# Editing a minibinder against the REM-1 domain of Candida albicans protein kinase C-like 1

Target sequence: STSQPSQQQNPEQVVNDIRQKIEKERKIIQGFNDVKRNTNNPEVIQKWKSKIIESQSMIDYYQETMNKLTRQMQR

Starting binder sequence: ESAKSLVKKAKNLLDLPADVLSLEELREFLEDFKVVIRENGGKNAPKAIKELEKHFKKVEKEKKKKEKKKKKKKKK

The predicted pose of the binder on its target:
Amino acid sequence: STSQPSQQQNPEQVVNDIRQKIEKERKIIQGFNDVKRNTNNPEVIQKWKSKIIESQSMIDYYQETMNKLTRQMQR
Amino acid sequence: ESAKSLVKKAKNLLDLPADVLSLEELREFLEDFKVVIRENGGKNAPKAIKELEKHFKKVEKEKKKKEKKKKKKKKK
């Protein structure tokens, strides 16, 4: 049973897509934290730290969006 | 930390799904990984860097194939 693609995705599918995006950002953060420990080069550390901060901000945004959608579905 | 371990960690990041990492971002990260490998890899660093470059070319080719398929679907 295939849902119709012409409409907006149902809220459960949107939440699931957001959850996958959060997981991908977490893997980026984990990967850069892991490799960051292997260098003392300040320019590389700063670049990778900035990417980690950016990815954490994306996670925070996705989590807030997901929480809003979940509350709308429970109403 | 050995050059092999660094290459493995770099490959794991390069293999992450394309929808969160652009090719431009991956190219920047590749150059940063090369710097780190040169710093830490000792005499094995050049070989490790070549291995990583080969891996990136594979990832780049696969991402370009995926992008072309998306464009063809939109065109139709």
């Amino acid at each position: 049973s295939t849902s119709q693609p012409s409409q907006q995705q149902n809220p459960e599918q949107v939440v699931n897509d957001i959850r996958q995006k959060i997981e991908k950002e977490r893997k980026i953060i984990q990967g850069f934290n892991d490799v960051k420990r292997n260098t003392n080069n300040p320019e590389v550390i700063q670049k990778w730290k900035s990417k980690i901060i950016e990815s954490q901000s994306m996670i925070d945004y996705y989590q807030e969006t997901m929480n809003k959608l979940t509350r709308q579905m429970q109403r | 930390e050995s050059a092999k371990s660094l290459v493995k960690k770099a490959k794991n990041l390069l293999d992450l799904p394309a929808d969160v990492l652009s090719l431009e971002e991956l190219r920047e990260f590749l150059e940063d990984f090369k710097v780190v490998i040169r710093e830490n890899g000792g005499k094995n660093a050049p070989k490790a860097i070549k291995e990583l470059e080969k891996h990136f070319k594979k990832v780049e080719k696969e991402k370009k194939k995926k992008e072309k398929k998306k464009k063809k679907k939109k065109k139709k």

The site on this REM-1 domain spans two helices and their connecting loop. Target I28, F32, V35 and W48 form a hydrophobic surface, bordered by K24, K27, D34, K47 and K51. The 76-residue binder meets it mainly through helices 1 and 2.

All structures and binding changes here are computed predictions, unconfirmed by measurement. Each variant is made from the best design so far, called the template, and compared with it.

## E1M, K9E and L21E

With E1M, K9E and L21E, is predicted binding tightened or loosened? Seemingly neither, so the template stays.

On helix 1, K9E replaces a salt bridge to target D34 with a like-charge pairing. In the loop, L21E trades contact with target I28 for a salt bridge to K51, perhaps compensating. Binder M1 still touches target N38.

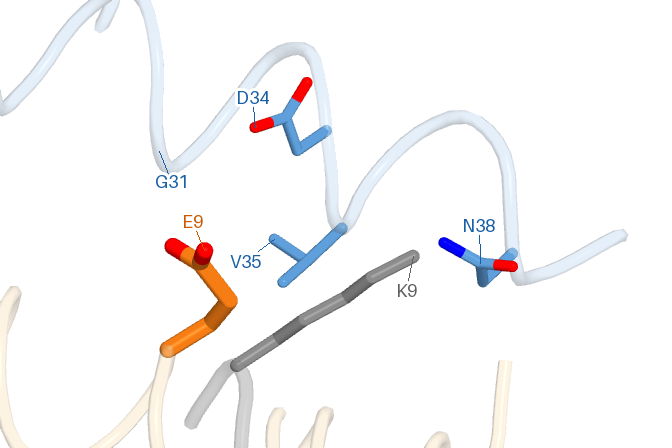
K9E, with the old side chain gray, the new one orange, and target G31, D34, V35 and N38 blue. Each close-up shows one of several predicted models, with close polar atoms joined by dashes; the text counts only contacts that most of the models share.

## S22T and F29A

Which way do S22T and F29A shift predicted affinity? Downward; it likely drops.

Binder S22, in the loop, has no steady contact, whereas F29 on helix 2 lies against target F32 and K51. Losing that ring plausibly leaves a gap, though the variant cannot be placed reliably.

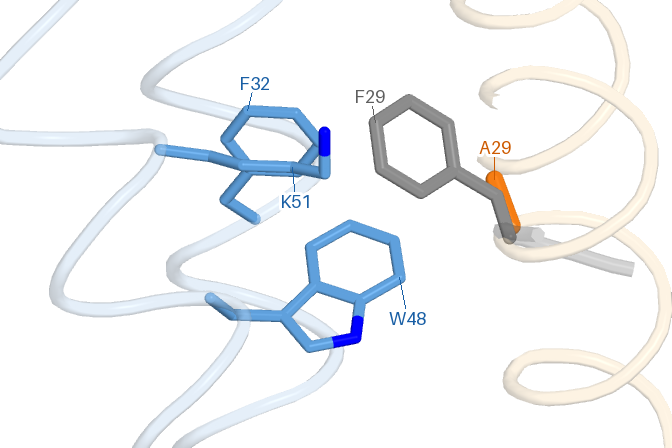
F29A beside target F32, W48 and K51.

## P17Y and E39D

Do P17Y and E39D undermine what the template does well? No, they are predicted to build on it slightly, and this becomes the template.

Binder P17 touches target K24, while Y17 reaches I28 and F32. The shorter D39 loses hydrogen bonds to target T39 and N41, and binder V20 loses its packing. Better hydrophobic coverage at position 17 may just outweigh these losses.

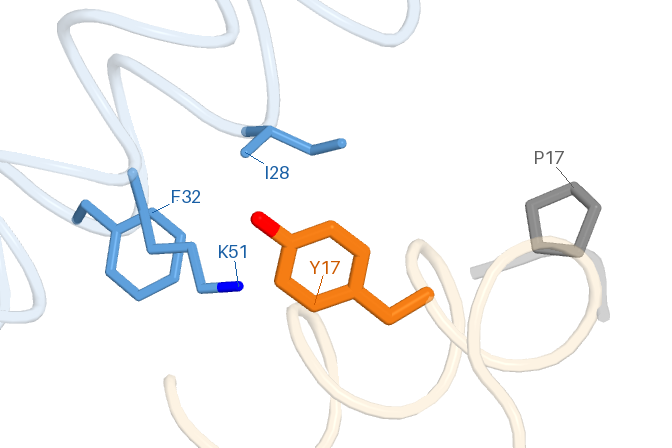
P17Y near target I28, F32 and K51, with the old binder laid onto the new pose.

## E1M and L13A

With E1M and L13A, is modelled binding tightened or loosened? Greatly loosened, by the look of it.

No dependable pose emerges. Binder L13 on helix 1 covers target G31, F32 and V35, and alanine is probably too short to do so. E1M, beside target N38, seems less suspect, having appeared in a neutral variant.

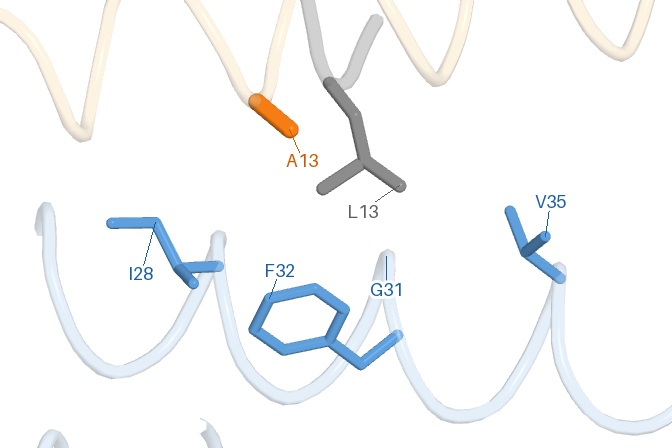
L13A beside target I28, G31, F32 and V35.

## L16N, V35I and V36I

In which direction do L16N, V35I and V36I move predicted affinity? Steeply downward.

Binder L16 contacts target K24, K27 and I28. On helix 2, binder V35 only grazes the site, while V36 rests against target T39 and W48. Lost hydrophobic contact or crowding could be responsible, but the uncertain pose cannot distinguish them.

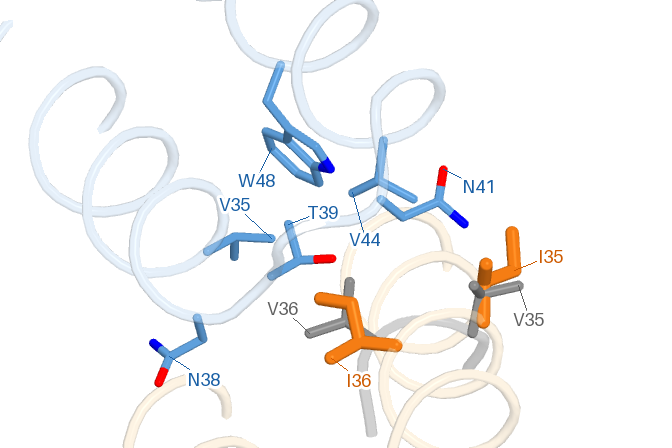
V35I and V36I near target T39, N41, V44 and W48.

## L16I, Y17L and V20T

Do L16I, Y17L and V20T undermine the template's predicted binding? No, they build on it, and all are carried forward.

Binder L17 keeps tyrosine's contacts with target I28 and F32, perhaps fitting them better. I16 touches target K24 and I28, while T20 makes no steady contact. Elsewhere, binder D19 gains a salt bridge to target K24, and D32 a hydrogen bond to target W48. No single edit can take the credit.

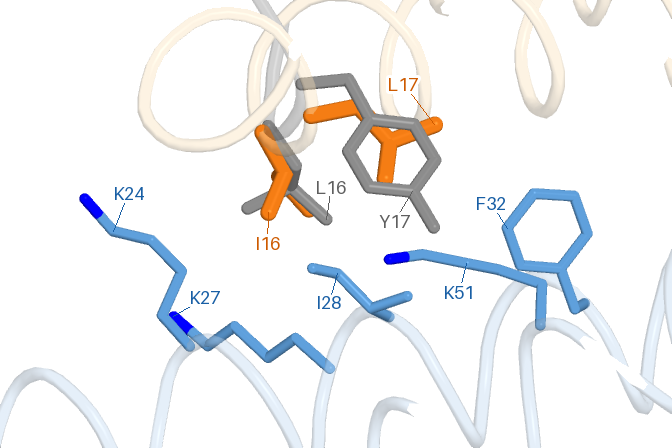
L16I and Y17L beside target K24, K27, I28 and F32.

## K9R, F33Q and D39E

With K9R, F33Q and D39E, is binding expected to tighten or loosen? To loosen sharply.

Arginine keeps the charge that binder K9 offers target D34, and D39E restores a starting residue. Suspicion therefore falls on F33Q, which removes a helix 2 ring from target F32 and W48, although the new pose is unresolved.

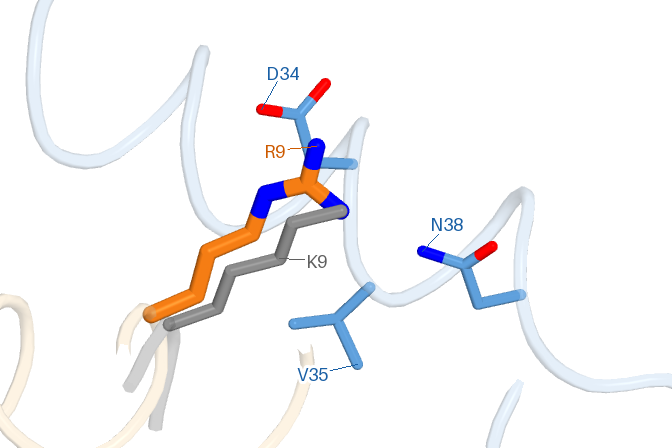
K9R beside target D34, V35 and N38.

## K9D, F29Q and D32V

Which way do K9D, F29Q and D32V shift predicted affinity? Far downward.

These edits remove the charges that pair with target D34 and K47, along with the ring against target F32, W48 and K51. Any of these losses could explain why no credible complex emerges.

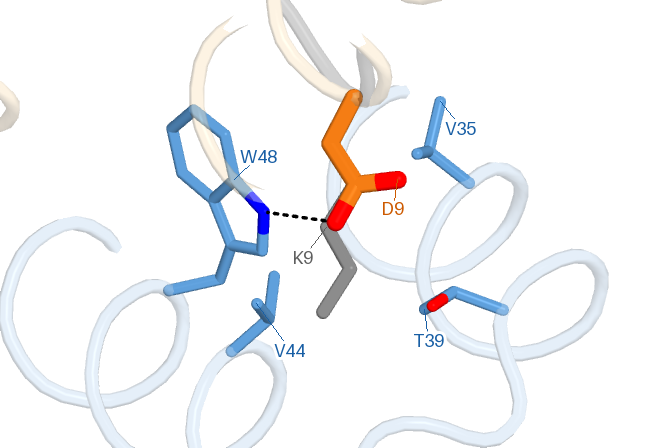
K9D with target V35, T39, V44 and W48, the old binder laid onto the new pose.

## F29M and F33Y

Do F29M and F33Y undermine the template's modelled grip? Yes, severely.

Both binder phenylalanines meet target F32 and W48. Methionine gives up a flat ring, and tyrosine may push a hydroxyl into nonpolar surroundings. Without a trustworthy pose, both explanations remain inferences.

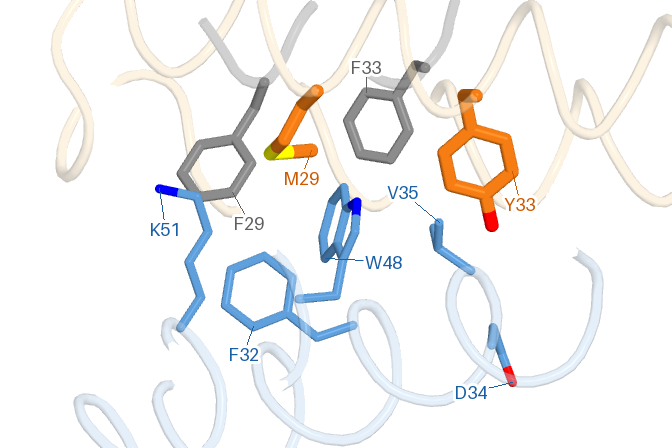
F29M and F33Y beside target F32, V35, W48 and K51.

## K9Q, V35S and V36N

With K9Q, V35S and V36N, is predicted binding tightened or loosened? Much loosened, it appears.

K9Q removes the charge facing target D34, and V36N makes a contact with target T39 and W48 polar. Binder V35 is peripheral, so its edit may matter less. The variant's placement is uncertain.

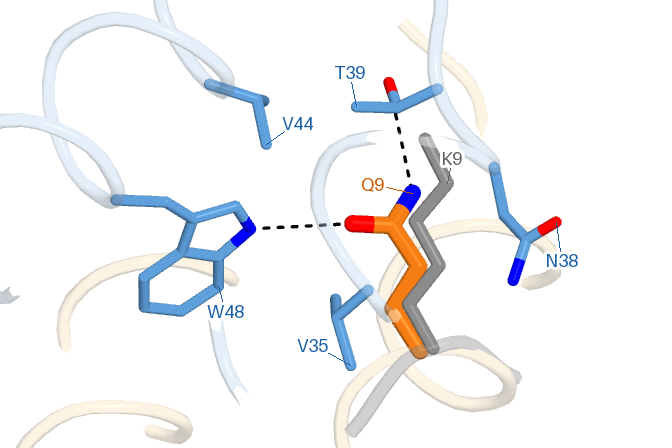
K9Q with target V35, N38, T39 and W48, the old binder laid onto the new pose.

## E1Q, I16N and T20V

Where do E1Q, I16N and T20V send predicted affinity? Upward; it likely rises, and this variant becomes the template.

Binder N16 gives up isoleucine's contact with target I28 but hydrogen-bonds to K24 and touches K27. Binder V20 now covers target I28, while position 1 stays unengaged. The pair may divide the work, polar against the lysines and nonpolar against isoleucine. Asparagine's acceptance here also casts suspicion on the earlier V35I and V36I.

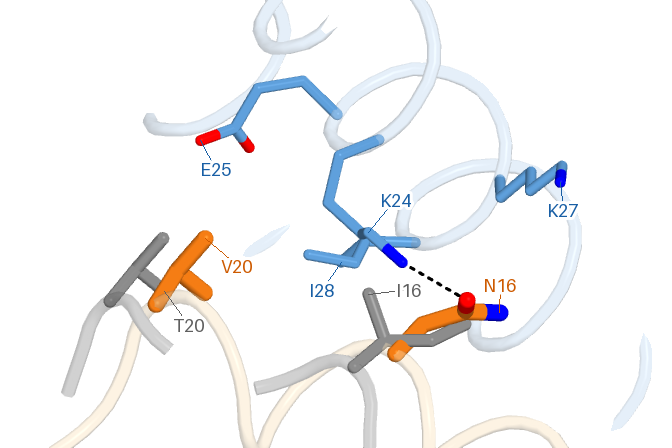
I16N and T20V beside target K24, K27 and I28.

## V7L, L17H and F33Y

Do V7L, L17H and F33Y undermine what the template does well? Yes, the predicted loss is large.

Binder V7 has no steady target contact. The other edits bring polar groups to positions facing target I28, F32 and W48, which may explain the lack of a convincing pose.

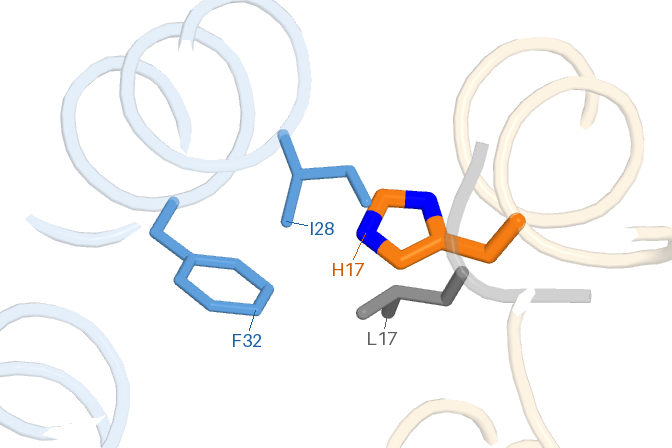
L17H beside target I28 and F32.

## L17Y, D39E and P46G

With L17Y, D39E and P46G, is computed binding tightened or loosened? Loosened drastically.

The pose is unreliable, and the old contacts explain little. Binder L17 meets target I28 and F32, and D39 skims target N41, but Y17 and E39 each served in earlier templates. Glycine might unsettle helix 3, or tyrosine might suit its new neighbours poorly.

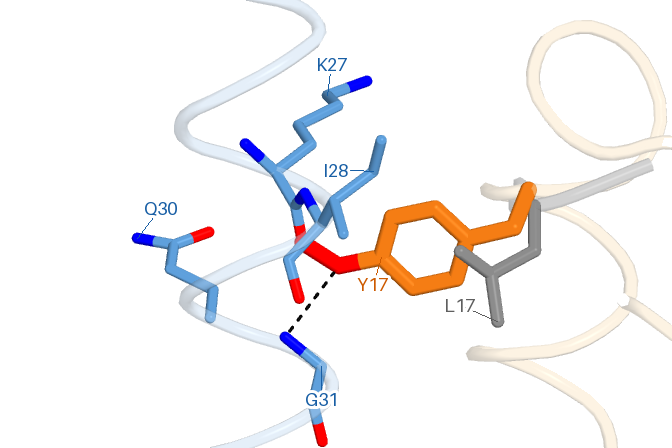
L17Y with target K27, I28, Q30 and G31, the old binder laid onto the new pose.

## N16D, D19L and F29Y

Which way do N16D, D19L and F29Y shift predicted affinity? Downward; it likely drops.

Target K24 loses both its hydrogen bond from binder N16 and its salt bridge from D19, a plausible cause. Binder V20 also leaves target I28, while Y29 retains most of phenylalanine's contacts.

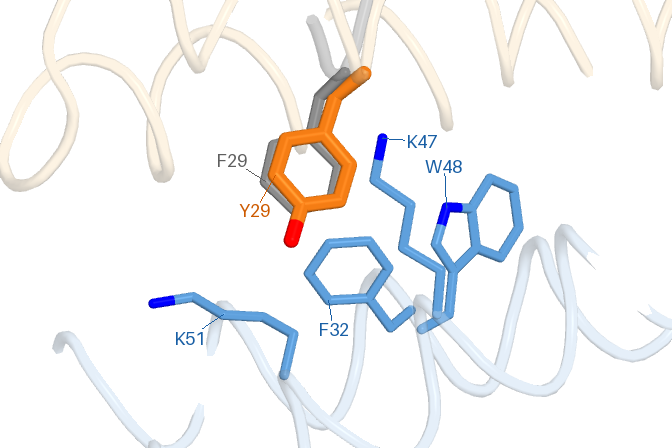
F29Y beside target F32, K47, W48 and K51.

## L13V, V35H and D39M

Do L13V, V35H and D39M undermine the template's expected binding? Yes, they weaken it.

Binder V13 keeps target G31 but loses I28 and F32, and the pose shifts. Binder H35 gains a hydrogen bond to the backbone of target N38, which M39 merely brushes. These edge contacts apparently cannot replace the lost central packing.

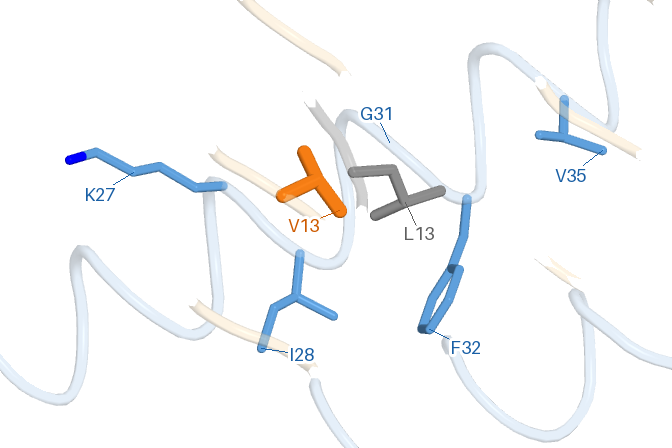
L13V beside target I28, G31 and F32.

## K9Q, E28Y and V36H

With K9Q, E28Y and V36H, is predicted binding tightened or loosened? Greatly loosened, by the look of it.

Binder K9 lies along target D34 and V35, while E28 hardly reaches target K47. Histidine may be too bulky or polar for valine's place against target T39 and W48, though no reliable pose confirms this.

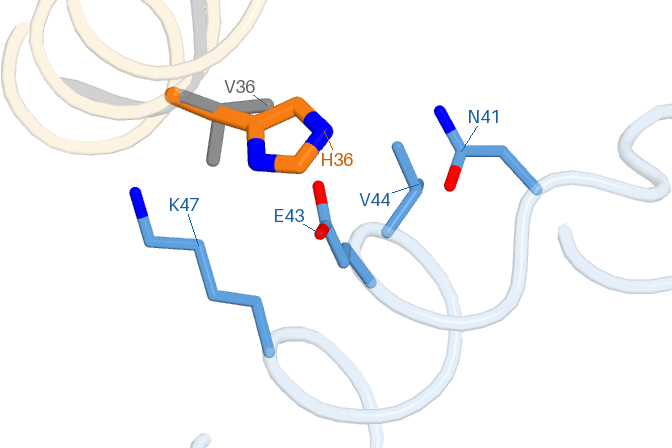
V36H with target N41, E43, V44 and K47, the old binder laid onto the new pose.

## D19E, F29Y and D32M

In which direction do D19E, F29Y and D32M move predicted affinity? Neither; it is likely about unchanged, and the template stays.

Binder E19 preserves the salt bridge to target K24, and Y29 still meets target F32 and W48. M32 loses the salt bridge to target K47 but adds contact with V44. Binder E28 takes over that bridge, possibly balancing the exchange.

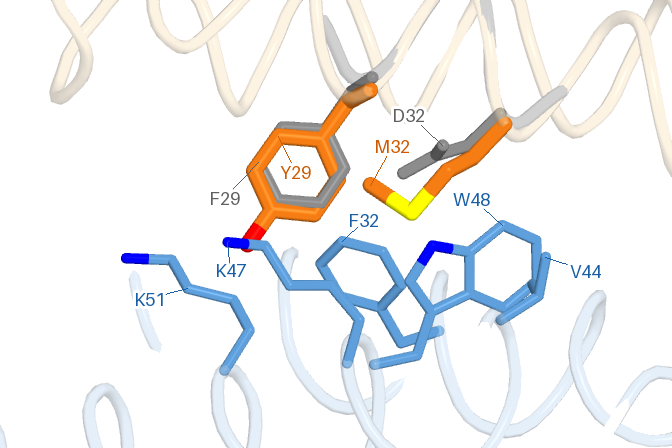
F29Y and D32M beside target F32, V44, K47 and W48.

## N16L, F33Q and V36K

Do N16L, F33Q and V36K undermine the template's predicted binding? Yes, heavily.

N16L removes a side chain able to hydrogen-bond with target K24, though leucine served here earlier. The likelier trouble is placing glutamine and lysine where nonpolar residues meet target W48. The new contacts cannot be modelled with confidence.

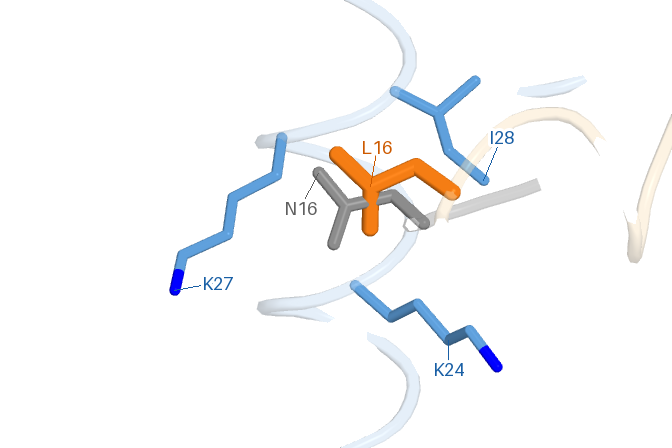
N16L beside target K24, K27 and I28.

## The resulting design

The best design is the E1Q, I16N and T20V variant, which differs from the start by E1Q, L16N, P17L and E39D. It is predicted to bind far better than the start, with moderate confidence in its interface.

Final sequence: QSAKSLVKKAKNLLDNLADVLSLEELREFLEDFKVVIRDNGGKNAPKAIKELEKHFKKVEKEKKKKEKKKKKKKKK

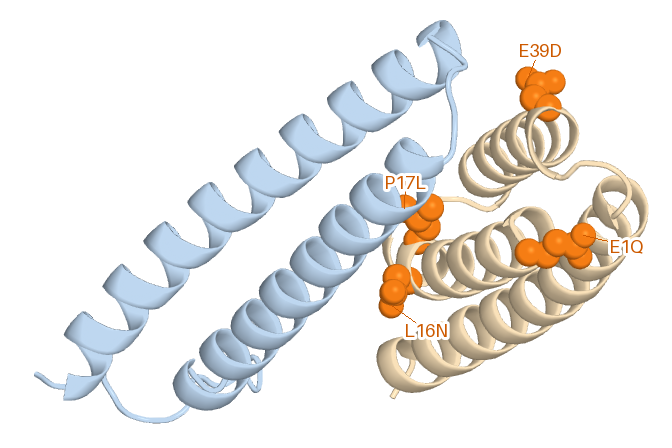
The final complex, with the target pale blue, the binder pale orange and side chains that differ from the start as orange spheres.

## What this target wants

The predictions favor a hydrophobic centre: binder leucines at 13 and 17 against target I28 and F32, and valine at 20 against I28. On helix 2, they favor phenylalanines at 29 and 33 against target F32 and W48, and valine at 36 against target T39 and W48. Tyrosine appears tolerable at 29.

At the rim, they favor partners for the target's lysines: asparagine at binder 16 and an acidic residue at 19 for K24, and an acid such as binder D32 for K47.

They disfavor shrinking binder position 13, removing the ring at 29, adding polarity at 33, and putting larger or polar residues at 36. Because every variant combines edits, each of these preferences is an inference.